The target is the bacterial large ribosomal subunit protein bL21.

Target sequence: MKAVIETGGKQYLVEKGSVIYVEKMDAEPGKKVNFNVLMVDGTVGHPYVTNAEVTGEVVKHGKQKKVVVYKYNAKKKYRRRQGHRQPYTKIEIKSVTTK

Starting nanobody, numbered sequentially along the chain: EVQLVESGGGVVQPGGSLRLSCAASGFTIRNYAMYWYRQAAGIERELIASIFRGGLTYYVDSVKGRFTISRDNSENTMYLQMNSLRAEDTGLYYCAKIRPSAPDYVSVKDLSYFVWGQGTLVTVSS

All structures and binding effects described here are model predictions, and experiments might show something different.

The first variant combines R99→A, D104→P and V106→F in the binder's CDR3. In the starting design, R99 only grazes target H46, while D104 and V106 form backbone-to-backbone hydrogen bonds with target H46 and V44, respectively. Predicted binding is stronger, and the variant becomes the current lead, on which further replacements are made. Both backbone bonds persist, F106 now also rests against target V44, and binder A102 settles against target H46. Added nonpolar contact is a plausible cause, although this comparison cannot separate the three replacements.

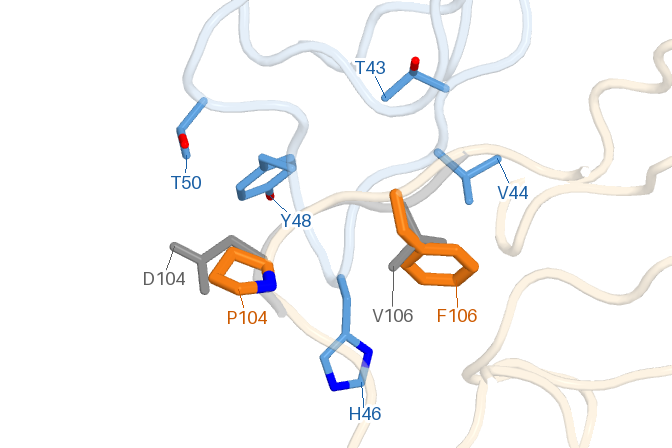
D104→P and V106→F beside target T43, V44, H46, Y48 and T50, with old side chains in gray, new ones in orange and target residues in blue. These views use one predicted model apiece and draw its polar contacts as dashes; a bond that most other predictions lack is treated as absent in the text.

The replacement T57→A alters a CDR2 residue that has no persistent contact with the target. Predicted affinity increases, and A57 joins the earlier replacements in the current lead. Alanine makes no lasting contact either, so the contacts do not explain the gain.

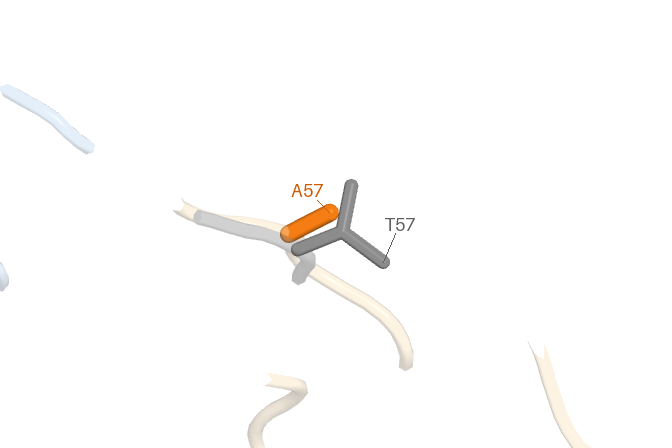
T57→A, with no target residue near enough to be drawn.

Next, R53→V in CDR2 is combined with P104→D and Y105→D in CDR3. R53 forms a salt bridge with target E6, P104 bonds to the backbone of target H46, and Y105 lies against target T43, V49 and N51. The variant underperforms in silico by a wide margin and is set aside. V53 merely brushes target Q11, D104 keeps the backbone bond, and D105 retains target T43 and V49 while trading N51 for hydrogen bonds to T50. Loss of the salt bridge, loss of the aromatic ring and the cost of placing two carboxylates side by side could each contribute.

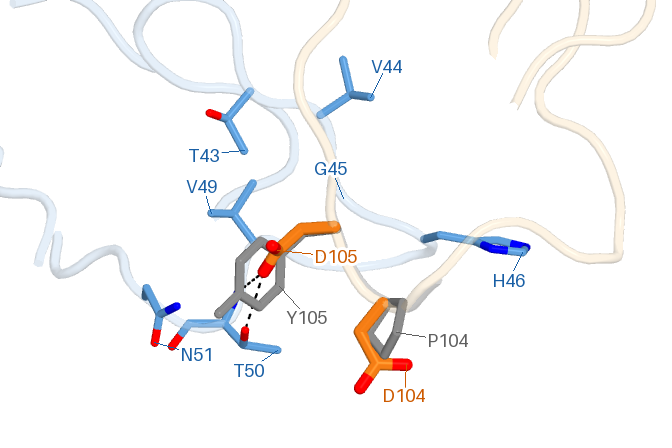
Y105→D and P104→D with target T43 to H46 and V49 to N51.

Another variant carries Y58→G in CDR2 with A102→L and Y105→H in CDR3. In the current lead, Y58 contacts target M39, A102 touches target H46 and forms a backbone hydrogen bond to it, and Y105 covers target T43, V49 and N51. Predicted binding is much weaker. The binder cannot be placed reliably on the target, so its new contacts are unknown. Removing two tyrosines may cost contact surface, and leucine may crowd the space beside target H46.

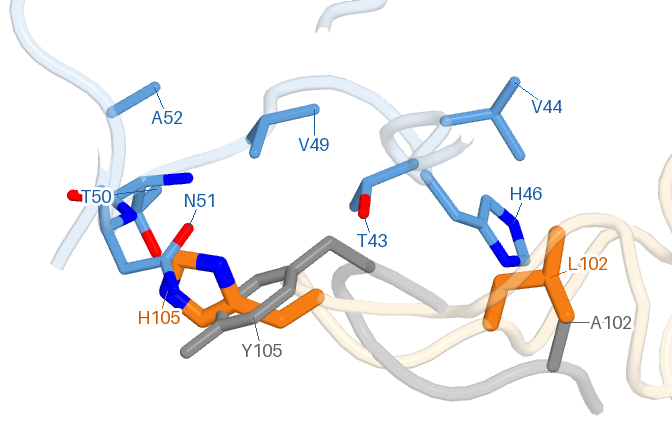
Y105→H and A102→L, superimposed on the earlier design's pose, near target T43, V44, H46 and V49 to A52.

The single replacement L56→H concerns a CDR2 leucine that nestles among the target strand residues V4, Q11, Y12 and L13. Predicted affinity decreases sharply relative to the current lead. Histidine reaches only target K10 and Q11, binder G54 loses its backbone hydrogen bond to target Q11, and binder A102 loses its hold on target H46. A flat, polar ring probably fits this largely nonpolar patch less well than branched leucine.

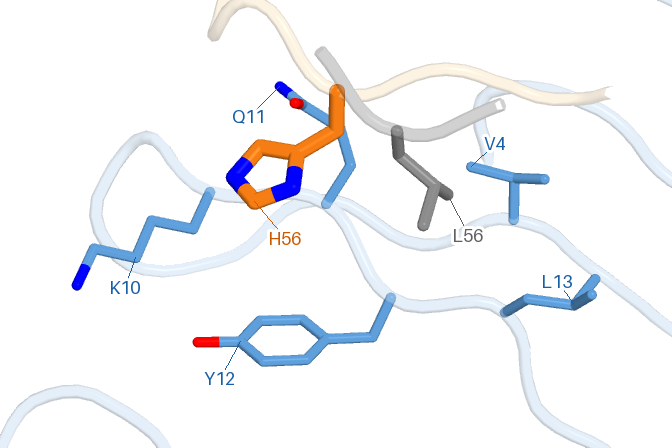
L56→H among target V4, K10, Q11, Y12 and L13.

In CDR3, V108→T exchanges a methyl group for a hydroxyl. The valine contacts target G42 and V44 and shares a backbone hydrogen bond with G42. Predicted binding is essentially unchanged, and the current lead keeps valine. Threonine preserves these contacts and adds a hydrogen bond to the backbone of target G42. That bond may only repay the cost of drawing the hydroxyl out of water.

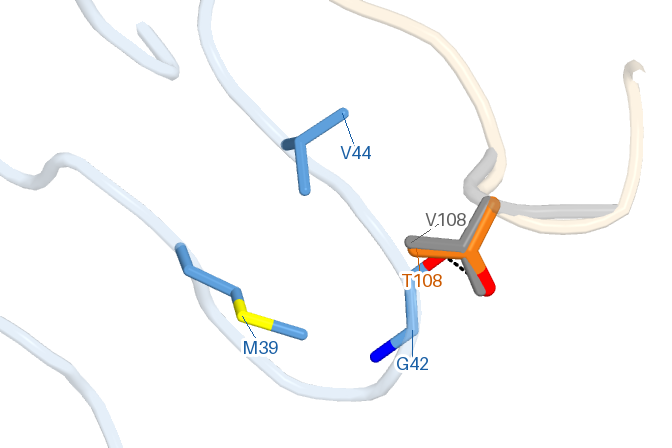
V108→T beside target M39, G42 and V44.

The replacements Y35→K, S50→P and A102→G span all three CDRs. Y35 leans on target V44, S50 makes marginal contact with target M39, and A102 engages target H46. This variant falls far below the current lead in silico, and no reliable binding arrangement emerges. A charge beside a nonpolar target residue, a proline that restricts the backbone and a glycine that loosens CDR3 are all possible liabilities, but their effects cannot be told apart.

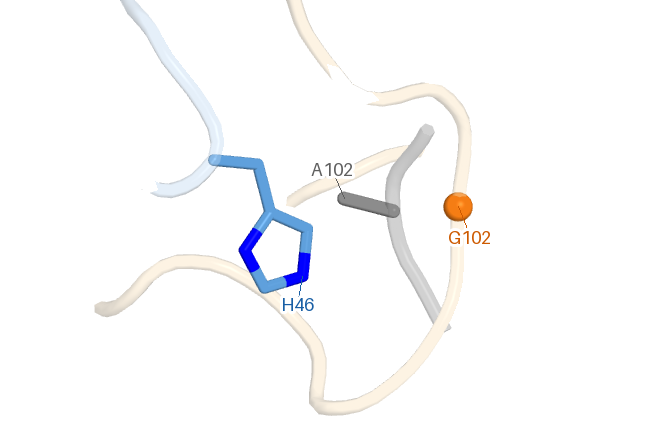
A102→G next to target H46.

S50→L, made alone, enlarges the CDR2 serine that skims target M39. Predicted affinity stays about level, and the replacement is not retained. Leucine makes fuller contact with M39, but binder Y35 and I98 lose contact with target V44, and binder L56 with target L13. The local gain appears to be offset by small shifts elsewhere in the interface.

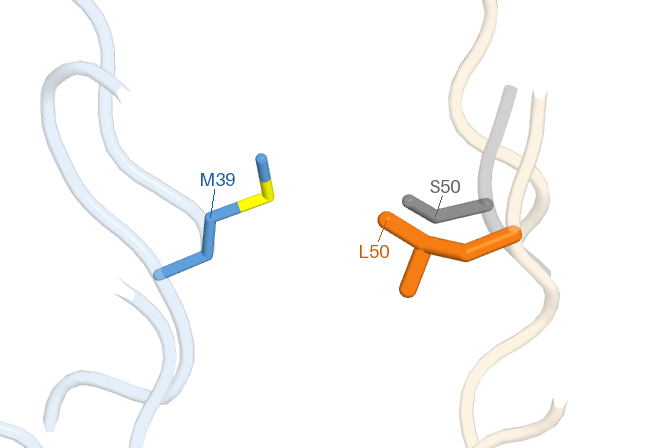
S50→L next to target M39.

With Y105→Q, a flexible amide takes the place of the CDR3 ring that lies across target T43, V49 and N51. Predicted binding is weaker than for the current lead. Glutamine still touches target V49 and forms hydrogen bonds with T50 and N51, but it gives up T43, and binder Y35 loses contact with target V44. The broad surface of tyrosine seems to be worth more here than polar bonds for which water can compete.

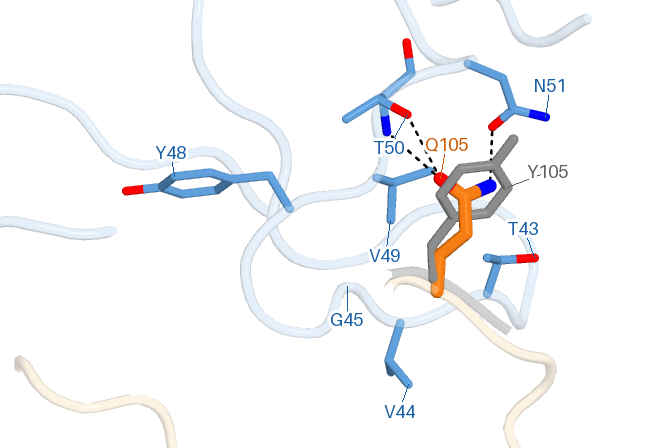
Y105→Q with target T43 to G45 and Y48 to N51.

At the neighboring position, F106→M replaces a residue that both rests on target V44 and pairs with its backbone. The variant underperforms the current lead in silico. Methionine keeps both interactions, yet binder I98 no longer reaches target V44 and binder A102 disengages from target H46. The rigid ring may support the surrounding CDR3 conformation in a way that a flexible nonpolar chain does not.

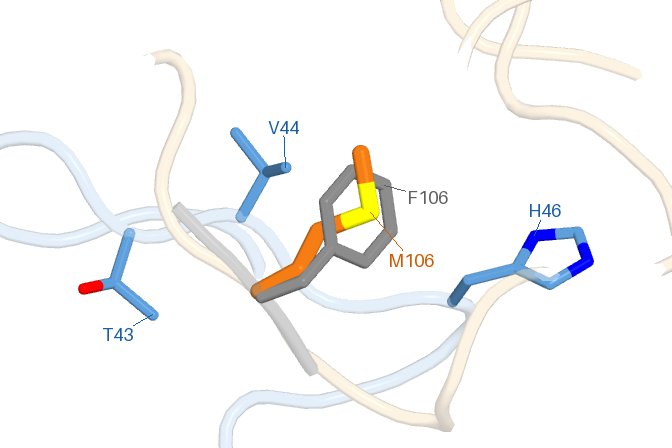
F106→M beside target T43, V44 and H46.

In CDR2, F52→I replaces a ring that spans target V4, Q11, L38 and M39. A large decrease in predicted affinity follows. Isoleucine retains only Q11, and in CDR3 the contacts of I98 with target V44 and of A102 with target H46 disappear. Hydrophobicity alone appears insufficient, probably because the shorter, β-branched side chain cannot reach across the nonpolar face of these strands.

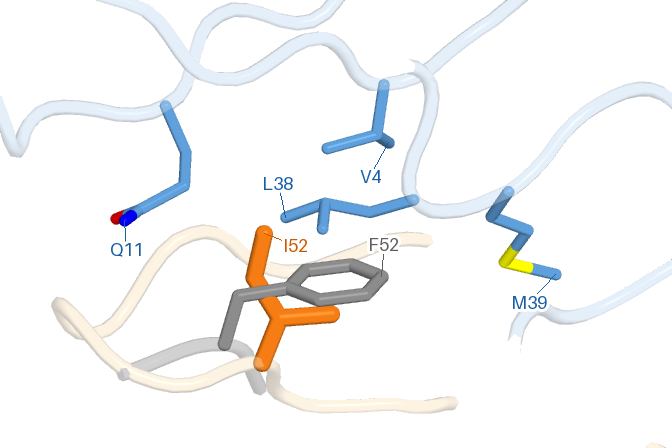
F52→I among target V4, Q11, L38 and M39.

The next variant joins Y32→N in CDR1 to I98→V and the reversion A99→R in CDR3. Y32 has no stable target contact, I98 touches target V44 and H46, and A99 only brushes H46. Predicted binding weakens, so the current lead stands. N32 remains out of steady contact, R99 stays marginal, and V98 keeps target H46 but loses V44. A backbone hydrogen bond to target H46 passes from binder A102 to P100. The shorter reach of valine may matter, though the other two replacements could also reshape the loops.

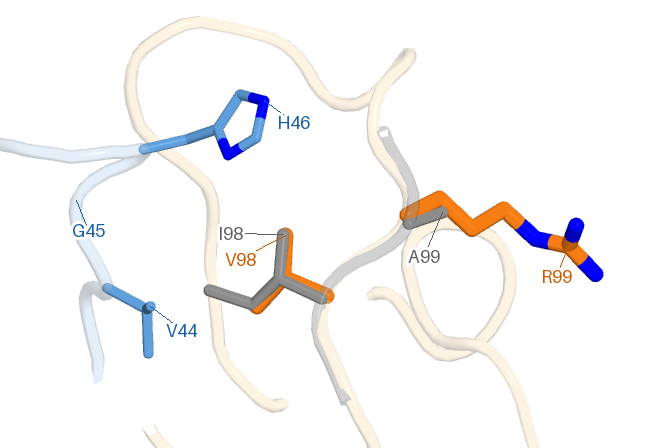
I98→V and A99→R near target V44, G45 and H46.

P104→V changes a CDR3 residue that meets target H46 through a backbone-to-backbone hydrogen bond. The variant performs on a par with the current lead in silico, and proline is kept. Valine makes the same bond, as aspartate does, which suggests that this interaction depends little on the side chain.

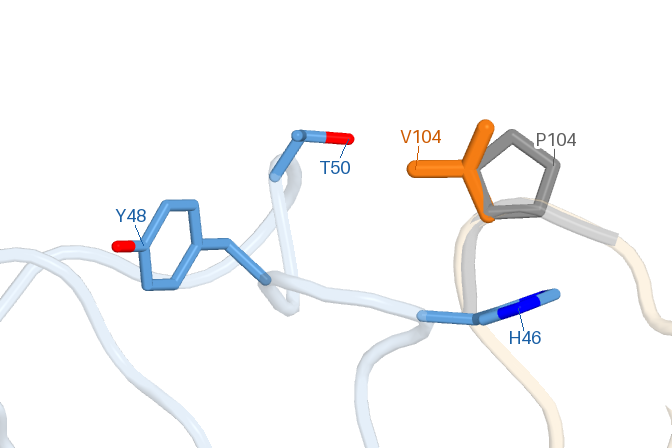
P104→V with target H46, Y48 and T50.

The adjacent replacement P103→L involves a proline with only glancing contact to target H46. Predicted binding is far weaker. Leucine is equally peripheral, so the contacts offer no explanation. One possibility is that this proline's restricted backbone helps hold CDR3 in its binding shape.

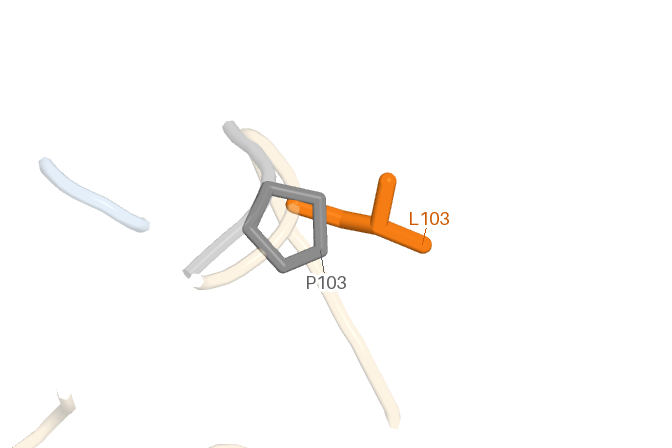
P103→L, with no target residue close enough to appear.

L56→D places a carboxylate where the CDR2 leucine meets target V4, Q11, Y12 and L13. Predicted affinity drops steeply. Aspartate touches Q11 and forms a hydrogen bond to its backbone but abandons the other three, and binder A102 no longer rests against target H46. A new contact between binder Y58 and target V4 does not compensate. As with histidine, the likely problem is a polar group on a surface suited to a hydrocarbon side chain.

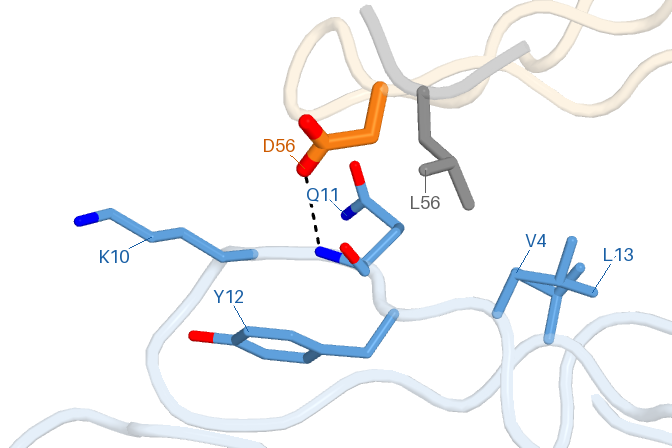
L56→D among target V4, K10, Q11, Y12 and L13.

The reversion F106→V restores the starting residue where phenylalanine lies against target V44 and bonds to its backbone. Predicted affinity decreases. The backbone bond survives, but the close packing with V44 is lost, as is that of binder A102 with target H46, while binder R53 gains a hydrogen bond to target Y48. Because this variant isolates position 106, it supports a contribution from phenylalanine to the first variant's gain. Valine and methionine both loosen binder A102, consistent with the ring also bracing the loop.

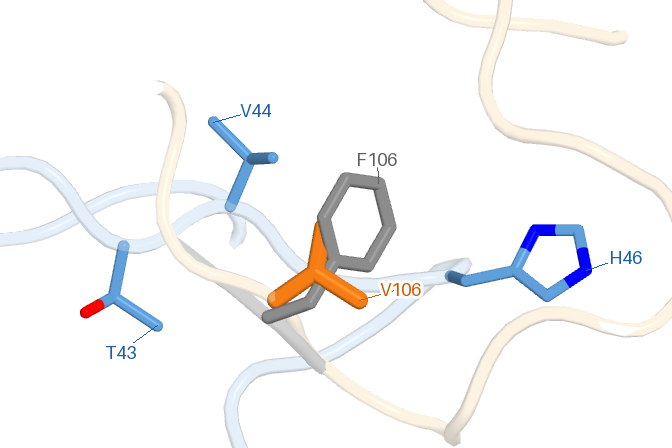
F106→V beside target T43, V44 and H46.

A further variant combines R53→E and L56→F in CDR2 with S107→G in CDR3. R53 pairs with target E6, L56 contacts target V4 and Q11 to L13, and S107 lightly touches target G42 and T43. In silico, the variant greatly underperforms the current lead. E53 finds no stable partner, F56 keeps all of leucine's contacts except target Y12, and G107 remains peripheral. Binder F52 and G54 lose their interactions with target Q11, although binder K64 also no longer sits near the like-charged target K2. Reversing the charge opposite target E6 is a plausible cause, but the bulkier ring and the more flexible glycine may share responsibility.

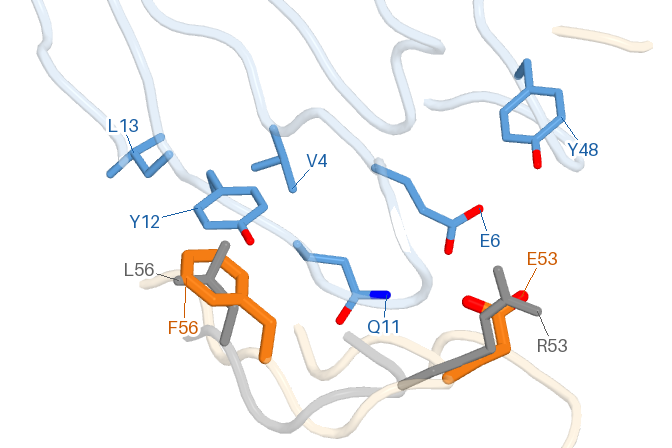
L56→F and R53→E with target V4, E6, Q11, Y12, L13 and Y48.

The best design overall is therefore the second variant, which carries T57→A, R99→A, D104→P and V106→F. Its predicted binding is much stronger than that of the starting nanobody, and its interface is modelled with confidence.

Final sequence: EVQLVESGGGVVQPGGSLRLSCAASGFTIRNYAMYWYRQAAGIERELIASIFRGGLAYYVDSVKGRFTISRDNSENTMYLQMNSLRAEDTGLYYCAKIAPSAPPYFSVKDLSYFVWGQGTLVTVSS

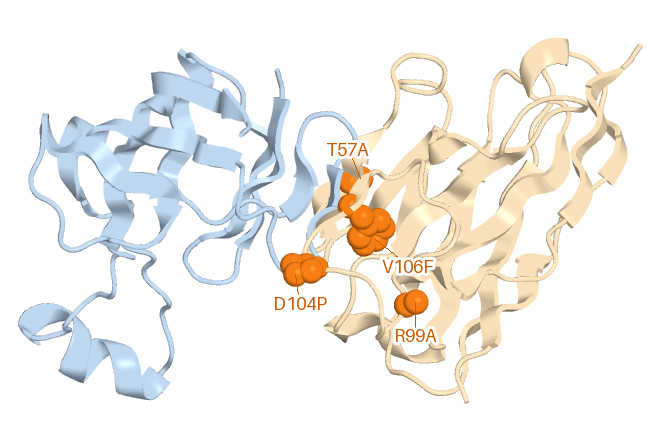
The whole final complex, with the target in pale blue, the binder in pale orange and side chains that differ from the start as orange spheres.

Taken together, the predictions favor a binder that covers two adjoining parts of bL21 with well-fitted nonpolar side chains. On the target strands, CDR2 does best with an aromatic ring at position 52, reaching target V4, L38 and M39, and with leucine at 56, against target V4 and Q11 to L13. Binder R53 pairs with target E6 and binder Y58 contacts target M39. Both seem worth keeping, although each is replaced only in combination with other residues.

Along target G42 to N51, the predictions favor a CDR3 that makes backbone hydrogen bonds through positions 102, 104, 106 and 108 and presents tyrosine at 105 and phenylalanine at 106. Binder Y35 and I98 add contact with target V44, though their separate contributions are untested. Proline at 103 and alanine at 57 are also preferred, for reasons the contacts do not reveal, while leucine at 50, valine at 104 and threonine at 108 are tolerated without benefit. The predictions argue against polar or charged residues at 56, against giving up the rings at 52, 103, 105 or 106, and, less directly, against removing the positive charge at 53. In these variants, extra hydrogen bonds do not make up for lost nonpolar contact.